# A nanobody against a Rhodobiaceae thioesterase-like domain

A leucine on a surface helix offers a hydrophobic foothold in an otherwise rather polar site. An aspartate and an arginine precede it on the helix, a glycine-containing loop with a glutamate follows it, and a strand from near the N-terminus runs close by. The target is the fluoroacetyl-CoA-specific thioesterase-like domain-containing protein of a Rhodobiaceae bacterium, and the binder is a nanobody (VHH). All structures here come from a model, and every effect on binding is predicted from them, not measured.

Target sequence: MTSAPDTLIRDVTIDADRVVTFMGPDLRVYGTPFMLADAEMACRDLLLAHLGEGVDSVGVGVQLQHSGAAIEGDTVRVHTRLKSFDGRKADFQVEVFRGDALIGSVGHQRAAVPLDMLRKRVASLVPGKA

Starting nanobody: DVQLQESGGGSVQAGGSLTLSCTASGLKSDPNTMGWYRQAPGKERELIATITYGGTEMYKDSVQGRFIITRDNTGDNTKSTVTLQMNRLKPEDTAVYYCNTRDDITNTHTWGQGTRVTVSS

The predicted pose of the binder on its target:
Amino acid sequence: MTSAPDTLIRDVTIDADRVVTFMGPDLRVYGTPFMLADAEMACRDLLLAHLGEGVDSVGVGVQLQHSGAAIEGDTVRVHTRLKSFDGRKADFQVEVFRGDALIGSVGHQRAAVPLDMLRKRVASLVPGKA
Amino acid sequence: DVQLQESGGGSVQAGGSLTLSCTASGLKSDPNTMGWYRQAPGKERELIATITYGGTEMYKDSVQGRFIITRDNTGDNTKSTVTLQMNRLKPEDTAVYYCNTRDDITNTHTWGQGTRVTVSS
């Protein structure tokens, strides 16, 4: 059973940690990996409102188009919509704006997971753990 | 255990403003998120606004720009007060508003008793 669509809005200030540095000081723009991180956190936070106690989610897919630039000091607006959620899988659409300009579009999929099960799965990856 | 004290609410005419307040005590050192959900008669409870311990805000699109959430944390990290300033209220904002705190590690929620807000046309 899918949940009704839900839309949440978050403002993100582009700080020094969100700009690329590998092109020199005059080309420090909002980096694609940081746009992805901002979108993922918004999707996770939105989904947590629909999840039960002891349940979180993990990312399972991303489709990102980075179509415009922003620079340090800009505030971008992250529109996050939960398109569907059947209790296990969630599908999101995220749009990132600088003022009125769309600068990013992110499709994102997350899977709900009980935290105790995830902790056990992660623990089994540690070598020598009994 | 986390305990919530809610205050504010009441009745106003459309276009008016109200302020809700919620103080959480007994908070642990885990990161947590506080905010409000609302429920109108016959409708599902919906998230309205949240704010993290570090001050990151999230709003439902229908209230963005009209509602402002702020958070004041005590220095010993066991008590926080959040405030929801509701401006330019509309009859569709009529609902019971529930304060919520969420432990961000365990996704454990604590809910307030609810505060009635009525907006008349």

Numbering runs sequentially along each chain and follows no antibody scheme. The nanobody's CDR3 meets the leucine, target L48, and the loop after it, while CDR2 and the adjoining framework lie along target residues D6 to R10. Each candidate carries mutations in the binder and is compared with the reference, the best design up to that point, beginning with the starting nanobody.

## M58W + T108E

Binder M58, in CDR2, rests against target L8, R10 and A42. T108, in CDR3, lies against target E53 and hydrogen bonds to it.

The candidate is predicted to bind much more weakly and is set aside. The model cannot place it reliably, so there are no new contacts to read. A rigid indole may fit poorly where a flexible methionine sat, and a glutamate could be repelled by E53, but the pair does not separate these possibilities.

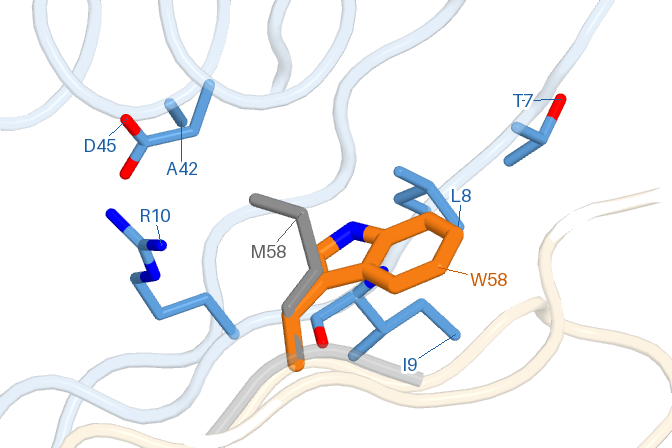
M58W, overlaid on the reference pose near target L8, R10 and A42, with the old side chain gray, the new one orange and target residues blue. Dashes in these pictures mark polar contacts in a single prediction; the discussion ignores those that don't recur across predictions.

## R102D + T108R

In CDR3, R102 leans on target L48, and T108 has its hydrogen bond to target E53.

Predicted binding is far weaker, with no trustworthy pose, and the reference stands. An arginine beside E53 looks chemically reasonable, so I suspect R102D more: it shortens the side chain covering L48 and brings negative charge toward target D45. Still, either mutation could contribute.

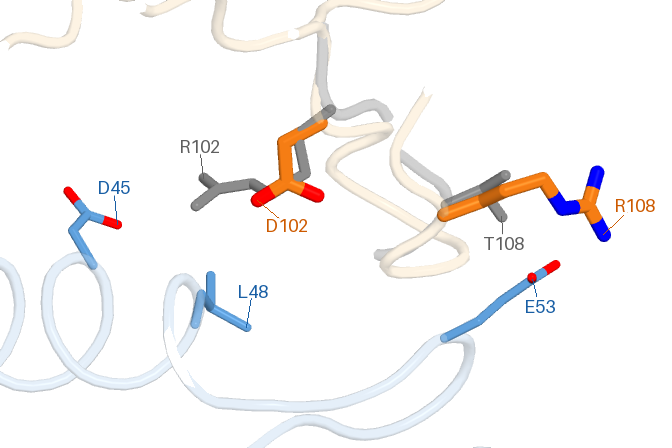
R102D + T108R, overlaid on the reference pose with target D45, L48 and E53.

## Y59M + T106L

Both original residues engage the target backbone to backbone: Y59 in CDR2 hydrogen bonds with target I9, and T106 in CDR3 with target G54.

This pair is also predicted to bind much more weakly and is dropped. Its placement is uncertain. Methionine and leucine can make the same main-chain bonds, so the old contacts do not explain the loss, though side chains can influence how a backbone is presented.

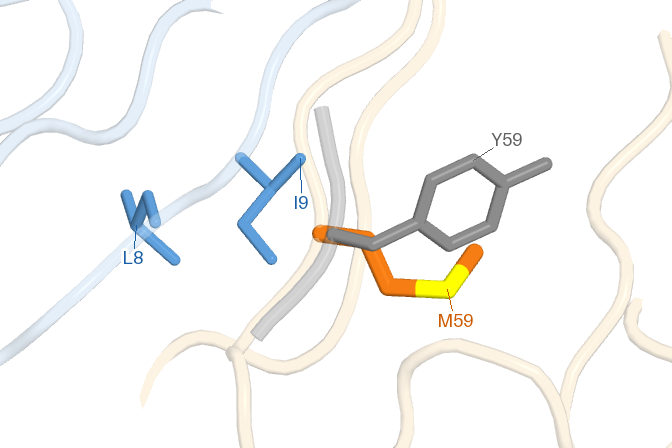
Y59M beside target L8 and I9.

## M58Y

Here only M58 changes, the methionine lying between target L8 and R10 on the strand and A42 on the helix.

The tyrosine variant is predicted to bind far more weakly, and no dependable pose emerges, so methionine stays. This single mutation suggests that the space suits a slim, flexible chain better than an aromatic ring. That reading also fits the earlier candidate carrying M58W.

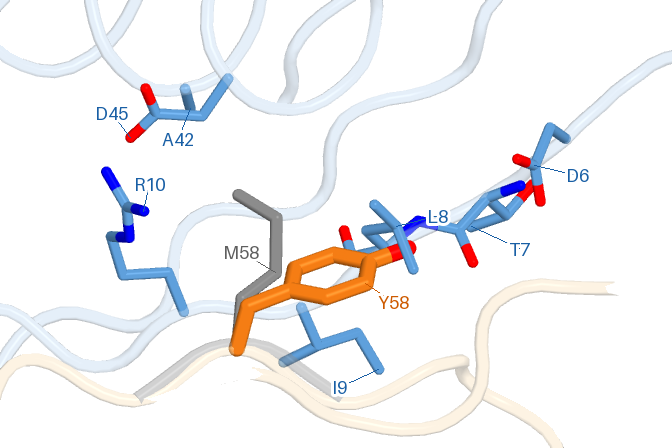
M58Y, overlaid on the reference pose among target L8, I9, R10, A42 and D45.

## Y53R + T108K

Binder Y53, in CDR2, has no persistent contact with the target. T108 touches target E53 and hydrogen bonds to it.

The candidate is predicted to bind more tightly and becomes the reference. Binder R53 makes no lasting contact either. K108 lies against E53 without the hydrogen bond, and M58 loses touch with target R10. Added positive charge may complement the site's acidic residues, but K108 shows no salt bridge, and neither mutation can take the credit alone.

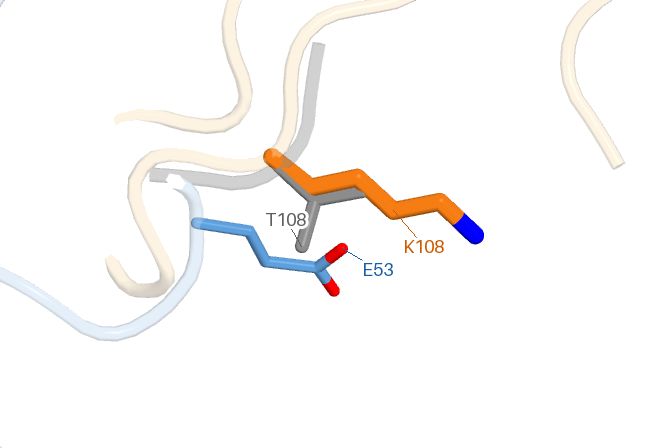
T108K next to target E53.

## Y59W + R102W

Y59 makes its main-chain bond to target I9. In the current reference, R102 both covers target L48 and forms a salt bridge with target D45.

With the two tryptophans, the nanobody is predicted to bind much more weakly, and neither is kept. The model settles on no clear arrangement. Tryptophan could in principle cover a leucine, but it cannot replace the charge pairing with D45, which makes position 102 the likelier culprit.

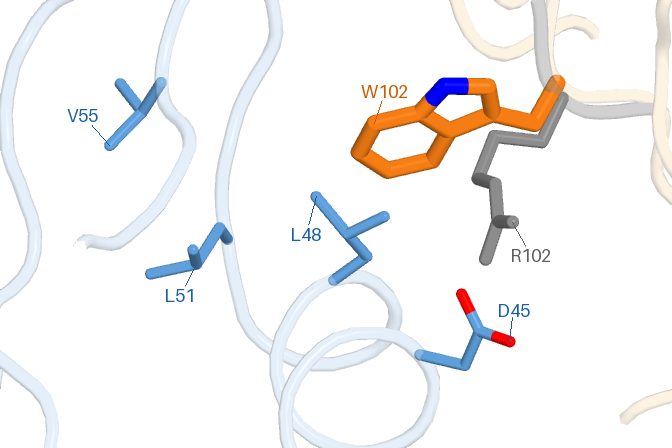
R102W, overlaid on the reference pose with target D45, L48, L51 and V55.

## T106D

T106 is the CDR3 residue whose backbone pairs with that of target G54.

An aspartate here is predicted to weaken binding greatly, leaving the pose unresolved and the reference unchanged. The carboxylate may be unwelcome beside a target loop that already carries E53, or losing the branched threonine may alter the shape of CDR3. Evidently a residue that binds through its backbone can still be sensitive to mutation.

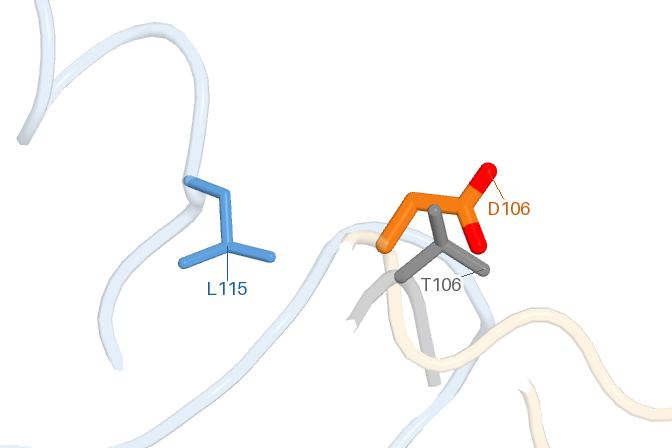
T106D near target L115.

## Y59W

The tryptophan now comes alone, replacing the tyrosine whose backbone bonds to target I9.

This candidate is predicted to bind about as tightly as the reference, which is retained. The pose shifts, however. W59 rests against I9 and makes its backbone bonds with target D6 and T7, while binder D61 lets go of T7. Binder L47 moves from target L8 to P5, and binder T56 gains contact with L8 and a hydrogen bond to R10.

The strand seems to accept another arrangement, with gains and losses roughly balanced. This also points to R102W as the main liability in the double tryptophan candidate.

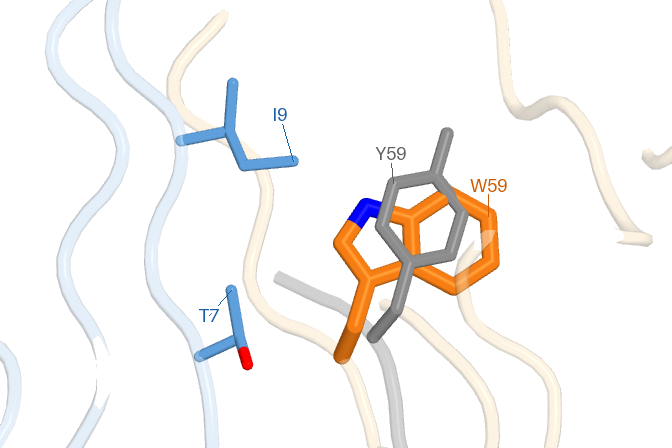
Y59W with target T7 and I9, the old binder overlaid on the new pose.

## T52R + N107K

Binder T52, in CDR2, makes no regular contact. N107, in CDR3, sits against target L48 and hydrogen bonds to the backbone of target L51, G52 and V55.

Much weaker binding is predicted, and the pair is discarded. Binder R52 forms a salt bridge with target D45, while R102 loses its own. K107 pairs with target D56 and touches L115, but gives up the asparagine's hydrogen bonds. Both new positive charges come close to target R44.

There are gains elsewhere: M58 touches target R10 again, R102 bonds to the backbone of L48, and the backbone of binder I105 bonds to target R119. These and the new salt bridges apparently cannot offset the repulsion and the lost bonds to the loop.

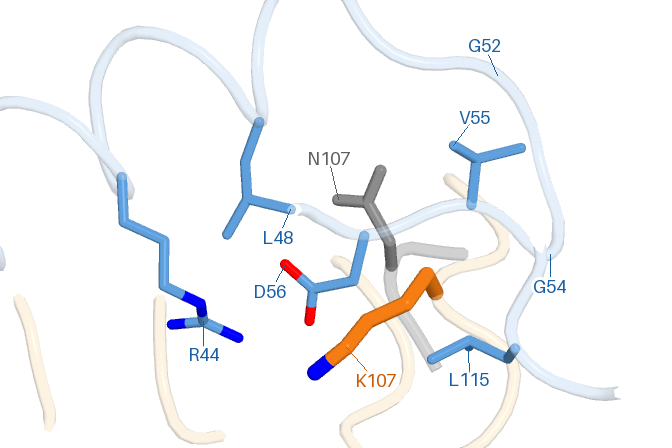
N107K among target R44, L48, G52, G54, V55, D56 and L115.

## T56S

Binder T56, in CDR2, lies against target R10. Serine keeps its hydroxyl and removes its methyl group.

Tighter binding is predicted, and this candidate becomes the reference, carrying T56S along with Y53R + T108K. S56 now hydrogen bonds to R10. Without the methyl, the hydroxyl is probably freer to turn toward the arginine. Since nothing else is mutated, the gain belongs to this substitution.

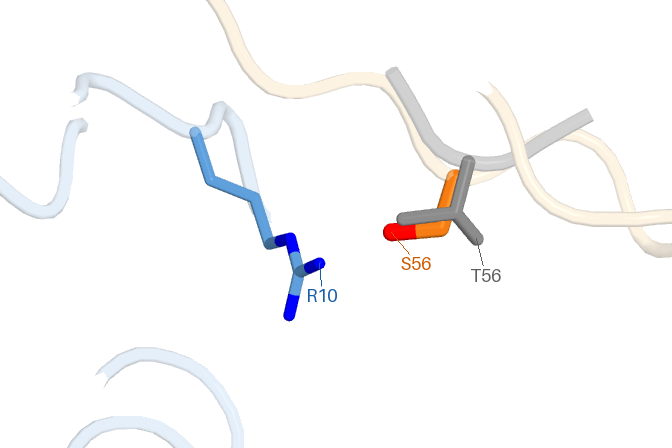
T56S beside target R10.

## Y59L + N107M

Y59 pairs with the main chain of target I9. N107 touches target L48 and, in this reference, hydrogen bonds to the backbone of L48, L51 and G52.

The candidate is predicted to bind far more weakly and goes no further. The model finds no convincing placement for it. Methionine cannot reproduce the amide's hydrogen bonds at the end of the target helix, a plausible cause, although losing the ring at position 59 may matter too.

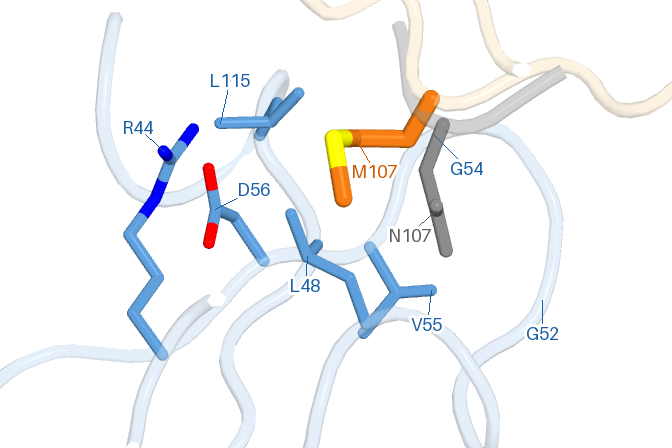
N107M, overlaid on the reference pose with target R44, L48, G52, G54, V55, D56 and L115.

## T106S + N107V

These CDR3 neighbours hold the same stretch of target, T106 through its backbone bond to G54 and N107 through its contact with L48 and bonds to the nearby main chain.

Together the mutations are predicted to bind much more weakly, so both original residues remain. S106 only grazes target G54 and L115. V107 takes over the backbone bond to G54 and lies against L48 and L115. K108 leaves target E53, and R102 loses a hydrogen bond to the backbone of D45, while binder L47 picks up target A49 and M58 regains R10.

CDR3 appears to reseat itself, and the added hydrophobic contact seems a poor exchange for the asparagine's hydrogen bonds.

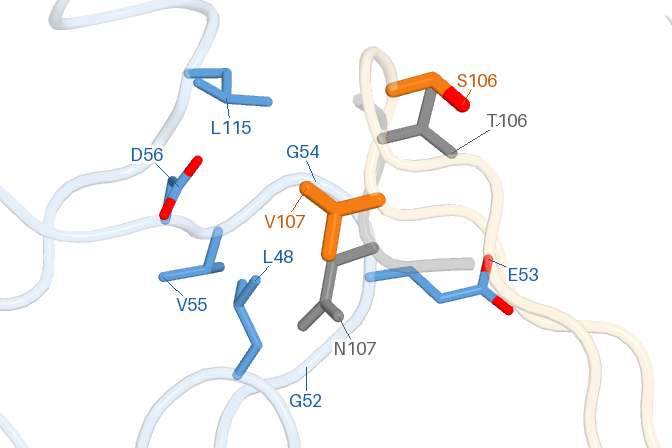
T106S + N107V with target L48, G52, E53, G54, V55, D56 and L115.

## T52S + I105L

Binder T52 has no consistent partner on the target, and I105, in CDR3, only brushes target L115.

The pair is predicted to bind more tightly and is adopted as the reference. S52 still has no steady partner, L105 still just brushes L115, and R102 loses its hydrogen bond to the backbone of target D45. The contacts do not explain the gain. Both mutations remove a branch at the beta carbon, which might let the loops settle more comfortably.

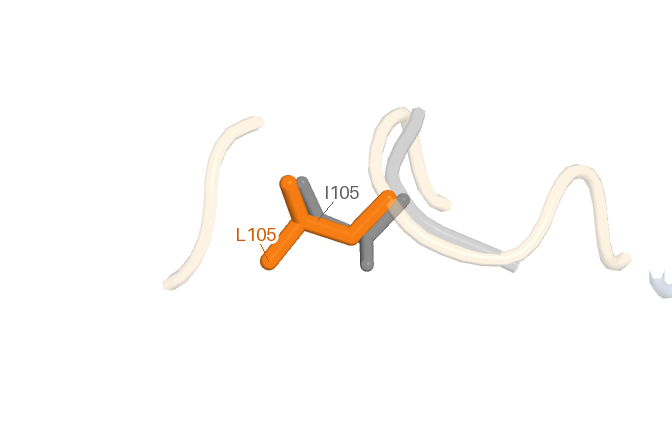
I105L, with no target residue near enough to be drawn.

## S56P + R102K

Binder S56 hydrogen bonds to target R10, and R102 bridges to target D45 while covering L48.

Predicted binding falls sharply, the pose becomes unreliable, and the reference holds. Proline removes the hydroxyl and constrains the CDR2 backbone. Lysine keeps the charge but lacks arginine's broad, flat guanidinium group. Either could be responsible, so this does not establish whether lysine alone would serve.

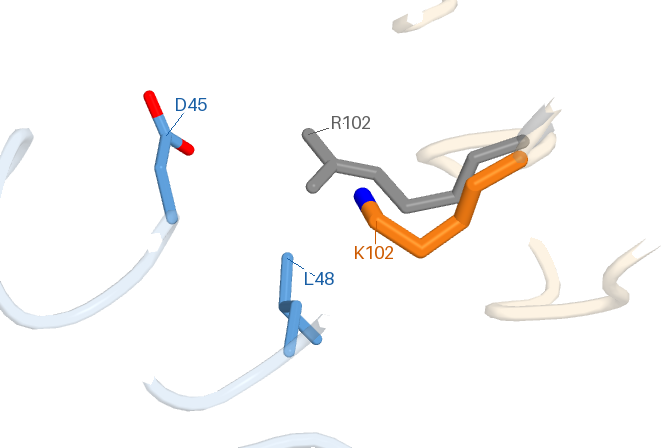
R102K with target D45 and L48.

## R102Y

Only R102 is replaced, the partner of target D45 and L48.

With tyrosine, the nanobody is predicted to bind much more weakly and has no well-defined pose, so arginine stays. A ring might cover the leucine, but it cannot form the salt bridge. The position probably needs both reach and positive charge, consistent with the aspartate and tryptophan candidates, and the lysine candidate leaves open whether it needs arginine specifically.

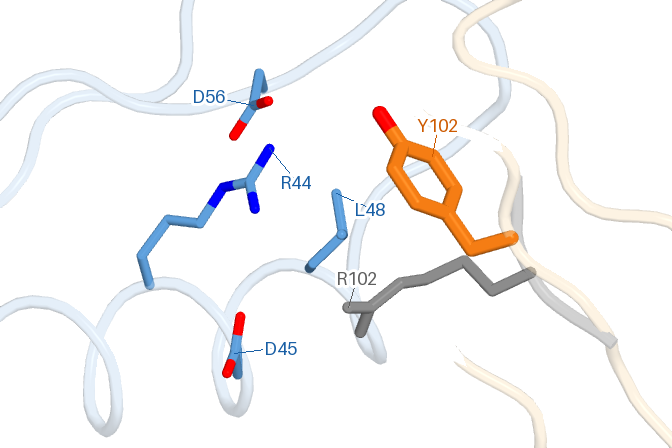
R102Y among target R44, D45, L48 and D56.

## The resulting design

The best design overall carries T52S + Y53R + T56S + I105L + T108K. It is predicted to bind much more tightly than the starting nanobody, and its interface is modelled with confidence.

Final sequence: DVQLQESGGGSVQAGGSLTLSCTASGLKSDPNTMGWYRQAPGKERELIATISRGGSEMYKDSVQGRFIITRDNTGDNTKSTVTLQMNRLKPEDTAVYYCNTRDDLTNKHTWGQGTRVTVSS

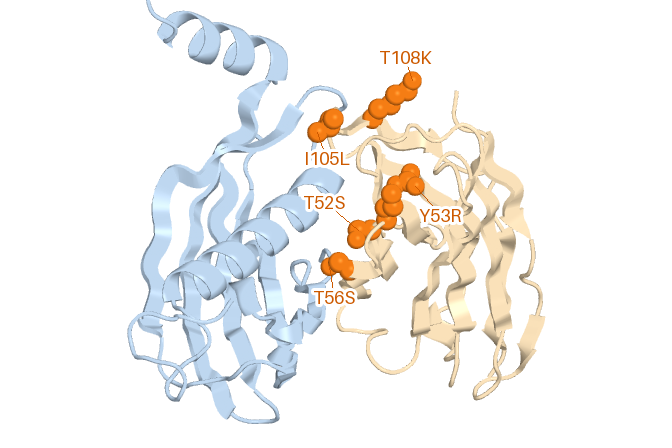
The whole final complex, with the target pale blue, the binder pale orange and the side chains that differ from the start as orange spheres.

## What this target wants from a binder

Around target L48, the predictions favor arginine at binder position 102, covering the leucine and pairing with D45. They favor asparagine at 107, whose small amide bonds to the backbone of target L48, L51, G52 and V55, and threonine at 106, paired with the main chain of G54. Binder K108 beside target E53 fits well, though its benefit is not separated from that of Y53R. The backbone of binder D104 adds a bond to target R44.

Along the strand, they favor a small hydroxyl at binder 56 for target R10, and a flexible methionine at 58 against target L8, A42 and D45. Binder Y59 and D61 pair with the backbone of target I9 and T7, and tryptophan is tolerated at 59 with a shifted pose. Framework residues Y37, L47 and Q64 rest against target A49, L8 and I9, respectively.

The predictions argue against aromatic rings at binder 58 or 102 and against aspartate at 106. Less firmly, because the mutations come in pairs, they discourage replacing the amide at 107 or crowding target R44 with positive charge, even when that brings a new salt bridge.